Engineer: The target is a DUF1918 domain-containing protein from Arthrobacter.

Target sequence: MSRSPSHYRVRVRNLNDLRRGDQVEAMIRSVVHHRGKVLDLAPGLGAVWIRTDAGRRALIHTDEYRLWQVLPAEAG

Starting nanobody, numbered sequentially: QVQLQESGGGLVQPGGSLRLSCSASGSSISNYNMGWYRQALGKQRELVANILRSGKAGYIDSVKGRFTISRDNAKNMVYLQMNSLKPEDTAVYFCNAQGPGYDSSPDFGEYWGQGTQVTVSS

Analyst: All structures and effects on binding here are computed, not measured.

Engineer: How does L52I alter the binder's interaction with the target?

Analyst: The predicted interaction is diminished. The change moves a side-chain branch closer to the backbone in CDR2, the second binding loop. Neither this design nor the start is placed reliably on the target, so contacts cannot explain the difference.

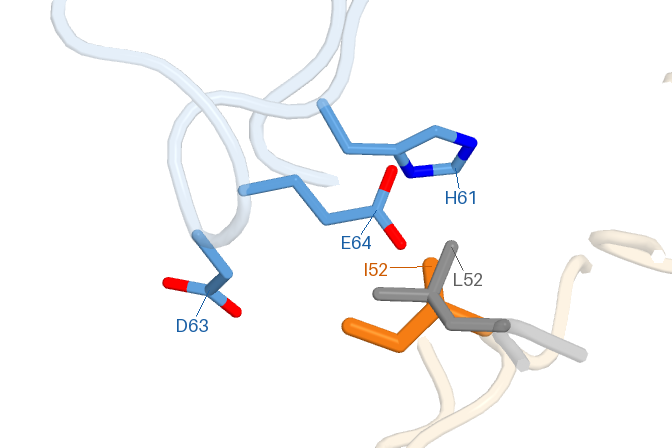
L52I near target His61, Asp63 and Glu64, with the old side chain gray, the new one orange and target residues blue. These views use one predicted model apiece and draw its polar contacts as dashes; the text follows the consensus of the predictions, so the two can differ.

Engineer: What does N50Q do to the bound state?

Analyst: It is destabilised in the model. Glutamine keeps the amide of the binder's Asn50 in CDR2 but extends it by one carbon, and the placement stays uncertain.

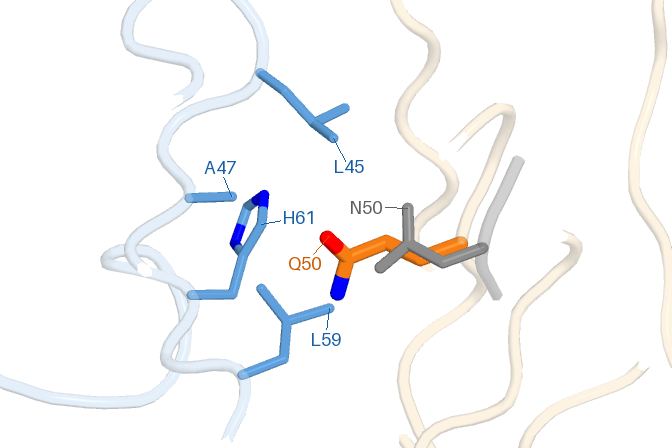
N50Q with target Leu45, Ala47, Leu59 and His61.

Engineer: Would you keep D103G or drop it?

Analyst: Drop it; predicted binding suffers. Glycine removes a negative charge from the binder's third loop, CDR3, and adds flexibility, but no dependable pose emerges.

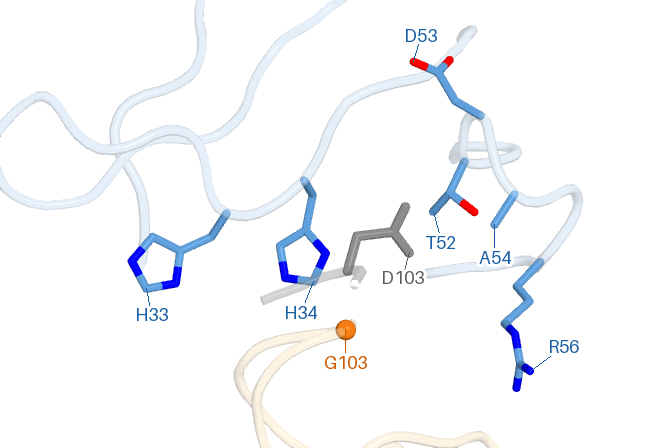
D103G with target His33, His34, Thr52 and Arg56.

Engineer: How does S105I affect the interaction?

Analyst: It is predicted to weaken. A small polar CDR3 residue becomes bulky and hydrophobic, with no trustworthy contacts before or after to say why that hurts.

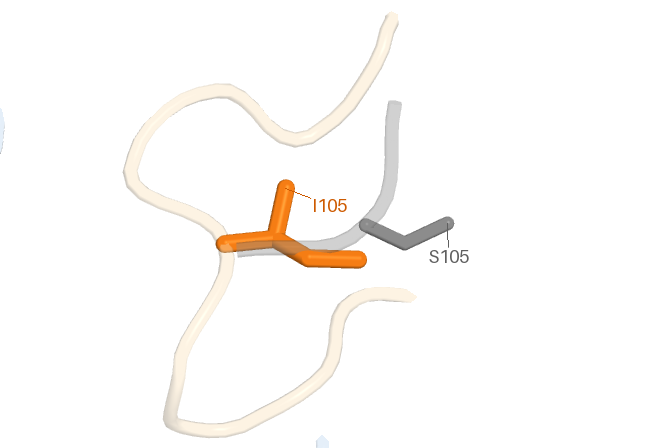
S105I, with the old binder laid onto the new pose and no target residue close enough to draw.

Engineer: How would you characterise the bound state with K56P?

Analyst: Less stable, by prediction. Proline takes a positive charge out of CDR2 and constrains its backbone. With the docking unresolved, I cannot tell which matters.

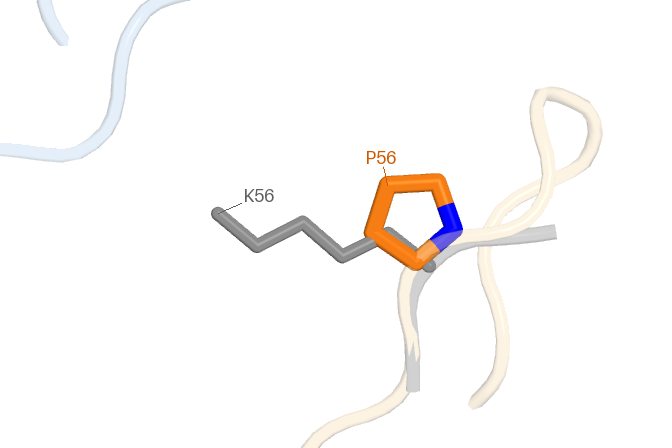
K56P, with the old binder overlaid on the new pose and no target residue within drawing range.

Engineer: Is D103E one to keep?

Analyst: No, computed binding falls. Glutamate holds the same negative charge farther from the CDR3 backbone, and the binder still finds no clear position.

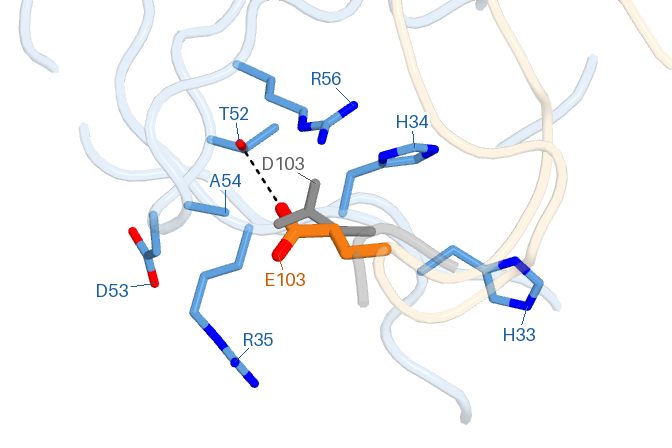
D103E with target His33, His34, Arg35 and Arg56.

Engineer: What happens to the interaction with K56V?

Analyst: The model has it diminished. Valine, like proline, gives up the long, charged side chain of the binder's Lys56. That shared loss may matter, though the poses are too uncertain to confirm it.

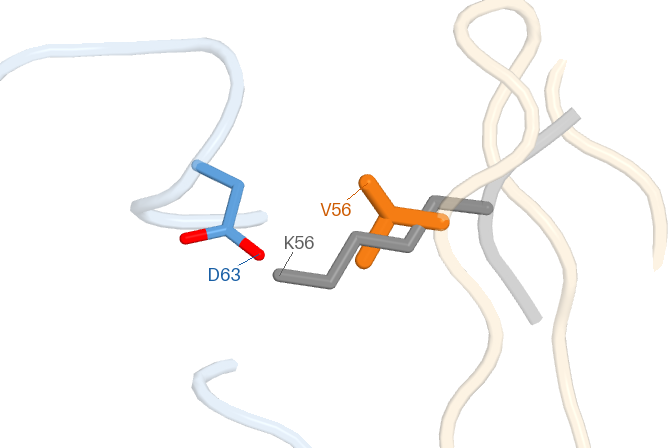
K56V beside target Asp63.

Engineer: What is the impact of L52G on the bound state?

Analyst: It is predicted to be destabilised. Glycine strips this CDR2 position of its hydrophobic side chain, and there are no reliable contacts to compare.

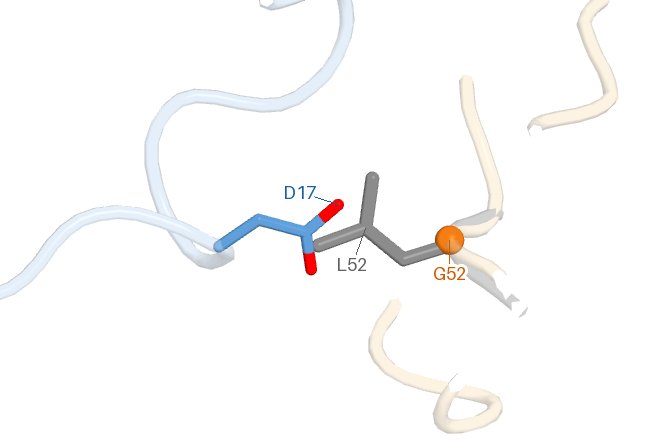
L52G near target Asp17, with the old binder laid onto the new pose.

Engineer: Keep or drop Y59P?

Analyst: Drop it; binding is expected to suffer. The end of CDR2 loses an aromatic ring and a backbone hydrogen-bond donor. That could disturb the binder's own structure, but its placement remains unsettled.

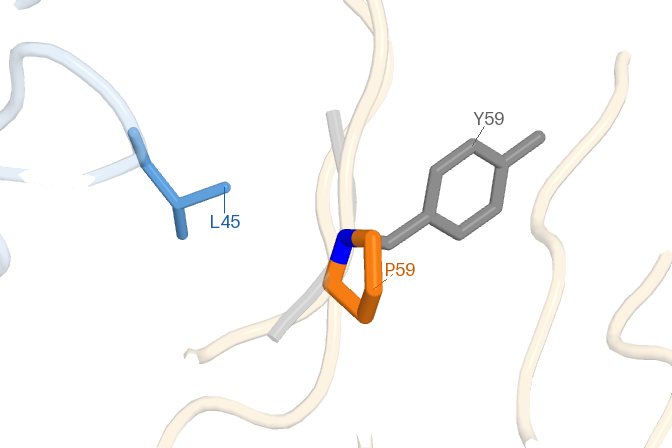
Y59P beside target Leu45.

Engineer: How does E110R alter the interaction?

Analyst: It reduces the predicted interaction. This CDR3 position flips from negative to positive, yet neither version docks clearly enough to identify a charged partner.

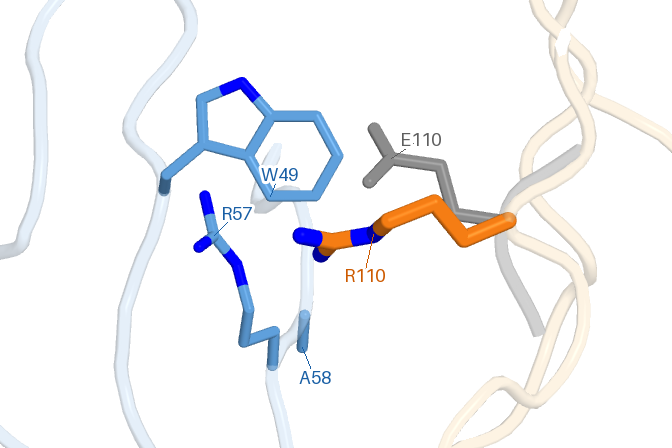
E110R near target Trp49, Arg57 and Ala58, with the old binder overlaid on the new pose.

Engineer: And the bound state with G58N?

Analyst: Destabilised, according to the model. Asparagine adds a polar side chain where CDR2 had none and limits backbone freedom. The uncertain pose leaves the cause open.

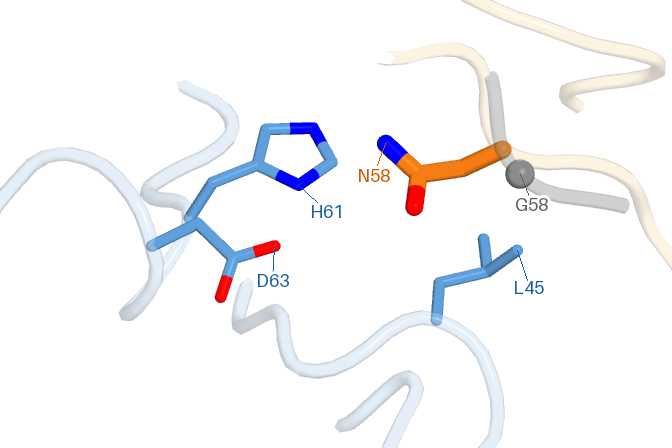
G58N with target Leu45, His61 and Asp63.

Engineer: Would you keep R53L?

Analyst: I would drop it, as predicted binding declines. CDR2 trades a positive charge and several hydrogen-bond donors for a hydrophobic group, without gaining a credible pose.

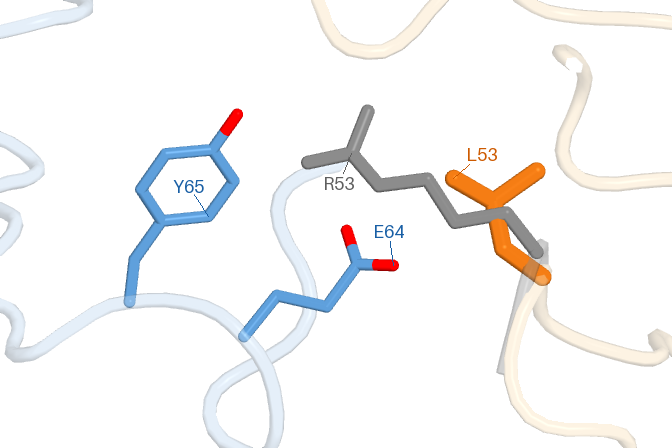
R53L with target Glu64 and Tyr65.

Engineer: What does Q98L do to the interaction?

Analyst: The computed interaction is diminished. Leucine is similar in size to the binder's Gln98 in CDR3, but its side chain cannot form hydrogen bonds. No dependable contacts show whether that is responsible.

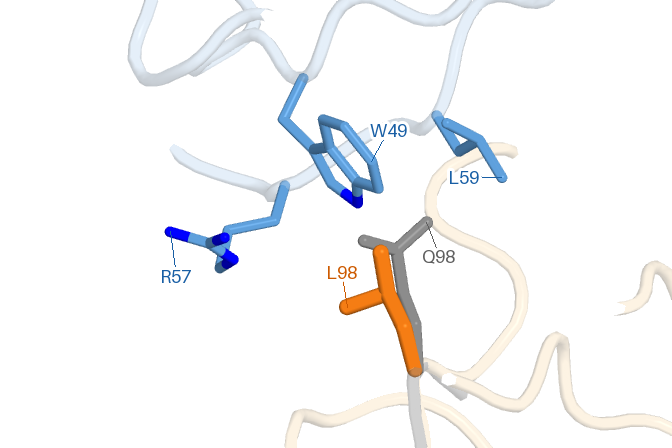
Q98L near target Trp49, Arg57 and Leu59, with the old binder laid onto the new pose.

Engineer: How does D103T affect the bound state?

Analyst: The prediction is a less stable complex. Threonine replaces the CDR3 charge with a hydroxyl on a branched side chain, and the binder's position stays in doubt.

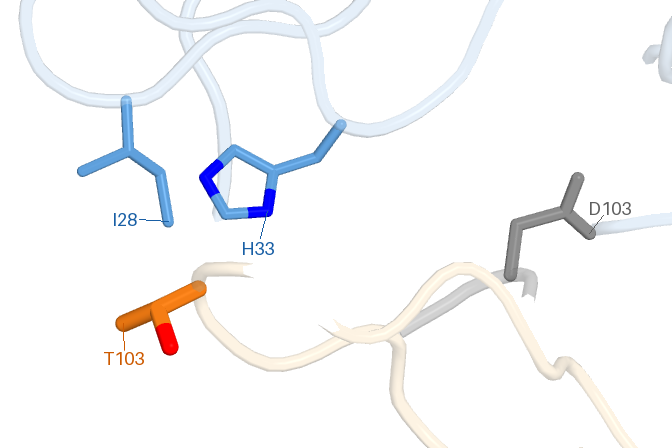
D103T near target Ile28 and His33, with the old binder overlaid on the new pose.

Engineer: Does D103Y stay or go?

Analyst: It goes; modelled binding suffers. Tyrosine puts a large aromatic ring into CDR3, with no reliable docking to interpret. The starting sequence remains the running best.

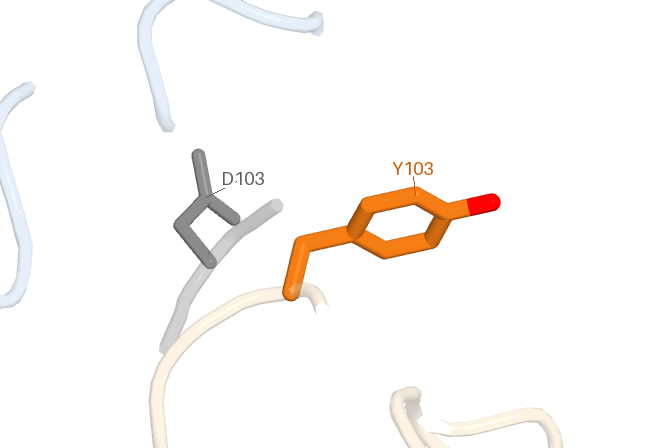
D103Y, with the old binder laid onto the new pose and no target residue near enough to draw.

Engineer: How does D103S alter the interaction?

Analyst: The predicted interaction is greatly enhanced, and this design becomes the running best. Where the start had no reliable placement, the binder now has a defined one. Its Ser103 makes a backbone-to-backbone hydrogen bond with target His33, hydrogen-bonds to His34, rests against Thr52 and forms a backbone hydrogen bond with Arg56.

I infer that a small, neutral hydroxyl lets CDR3 approach these target strands closely. Glycine lacks that group, aspartate and glutamate are charged, and tyrosine is much larger. Even threonine's extra methyl may be too much.

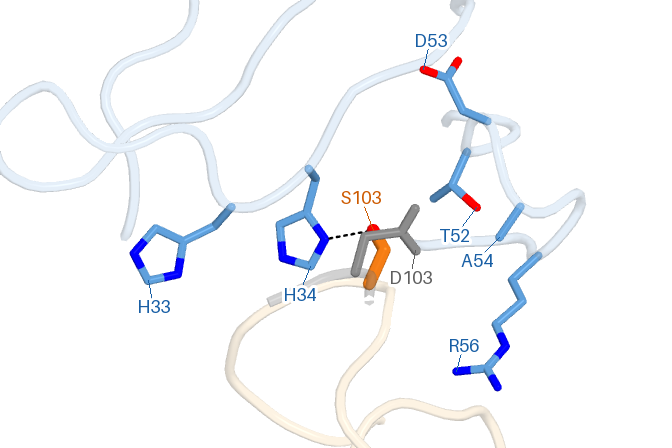
D103S with target His33, His34, Thr52 and Arg56.

Engineer: With Ser103 in place, what does L52V do to the bound state?

Analyst: It is strongly destabilised in the prediction. In the running best, the binder's Leu52 lies against target His61 and Glu64; with valine, the whole pose becomes uncertain. Valine is shorter and branches nearer the backbone, so it may not reach that surface. Isoleucine and glycine also fared worse in the starting binder, which suggests leucine's shape matters beyond being hydrophobic.

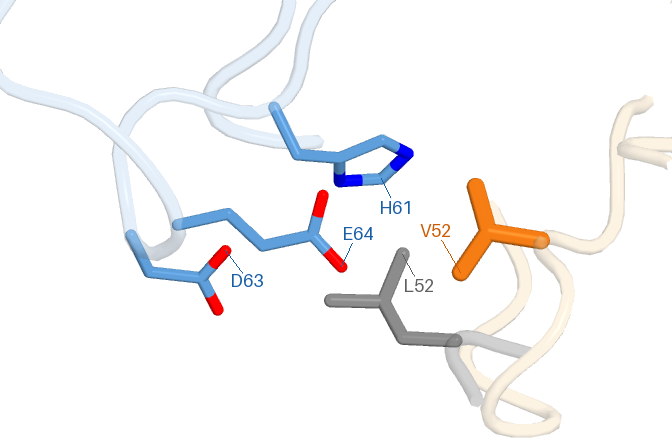
L52V with target His61, Asp63 and Glu64.

Engineer: Would you keep F108N or drop it?

Analyst: Drop it; predicted binding suffers badly. The binder's Phe108, in CDR3, nestles against target His34, Arg56 and Ala58, and makes a backbone hydrogen bond with Arg56. With asparagine, the binder can no longer be placed reliably. A small polar amide probably cannot replace the broad nonpolar face of the ring.

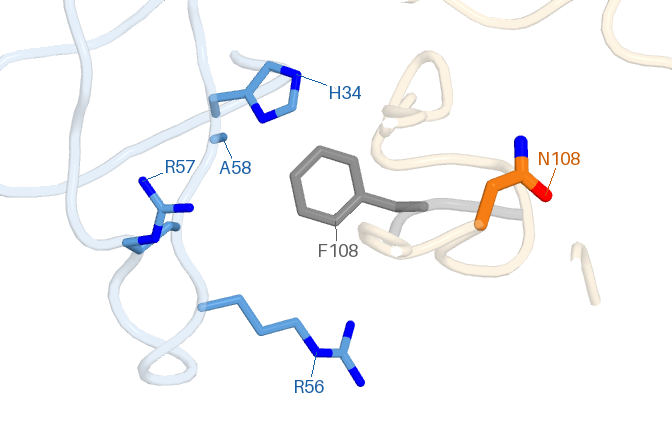
F108N with target His34, Arg56, Arg57 and Ala58.

Engineer: How does Y102P alter the interaction?

Analyst: It is greatly enhanced in the model, making this the running best. The binder's Tyr102 lay against target Val31 and His33, whereas Pro102 sits against His33 and His34. The neighbouring Ser103 gains a hydrogen bond to the backbone of target His33, while the binder's Phe108 stops packing against target Arg56. Proline may hold CDR3 in a shape that presents the serine well, outweighing the lost contacts.

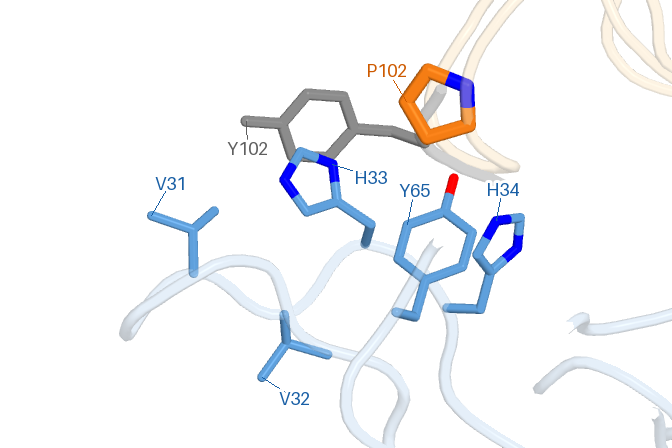
Y102P with target Val31, His33 and His34.

Engineer: Which design is best overall?

Analyst: The one carrying Y102P/D103S. It has a confidently modelled interface and is predicted to bind far better than the start.

Its sequence: QVQLQESGGGLVQPGGSLRLSCSASGSSISNYNMGWYRQALGKQRELVANILRSGKAGYIDSVKGRFTISRDNAKNMVYLQMNSLKPEDTAVYFCNAQGPGPSSSPDFGEYWGQGTQVTVSS

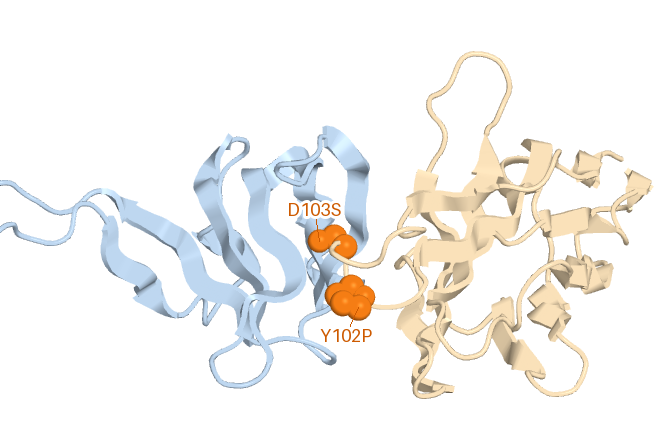
The whole final complex, with the target pale blue, the binder pale orange and side chains that differ from the start as orange spheres.

Engineer: So what does this target want from a binder?

Analyst: The predictions favor a CDR3 that fits closely against target His33 and His34, with compact, rigid Pro102 and a small hydroxyl from Ser103. They also favor the aromatic Phe108 against target His34 and Ala58, and Leu52 in CDR2 against target His61 and Glu64.

Complementary charges surround these contacts. Binder Arg53 forms a salt bridge with target Glu64, binder Lys56 with target Asp63, and binder Glu110 with target Arg57. The amide of binder Gln98 hydrogen-bonds to the backbone of target Leu59. Changes at those four binder positions all lowered predicted binding, but only before a reliable pose existed, so that support is indirect.

Binder Asn33 also hydrogen-bonds to target Glu64. In the framework, binder Tyr37 and Leu47 cover target Trp49, with Leu47 also touching target Leu45. That suggests keeping those two hydrophobic, although none of these three binder positions was varied.

The predictions argue against shortening or reshaping the binder's Leu52, replacing Phe108 with a small polar residue, or removing the paired charges. At binder position 103, they disfavor an acidic, branched or bulky side chain, or none at all.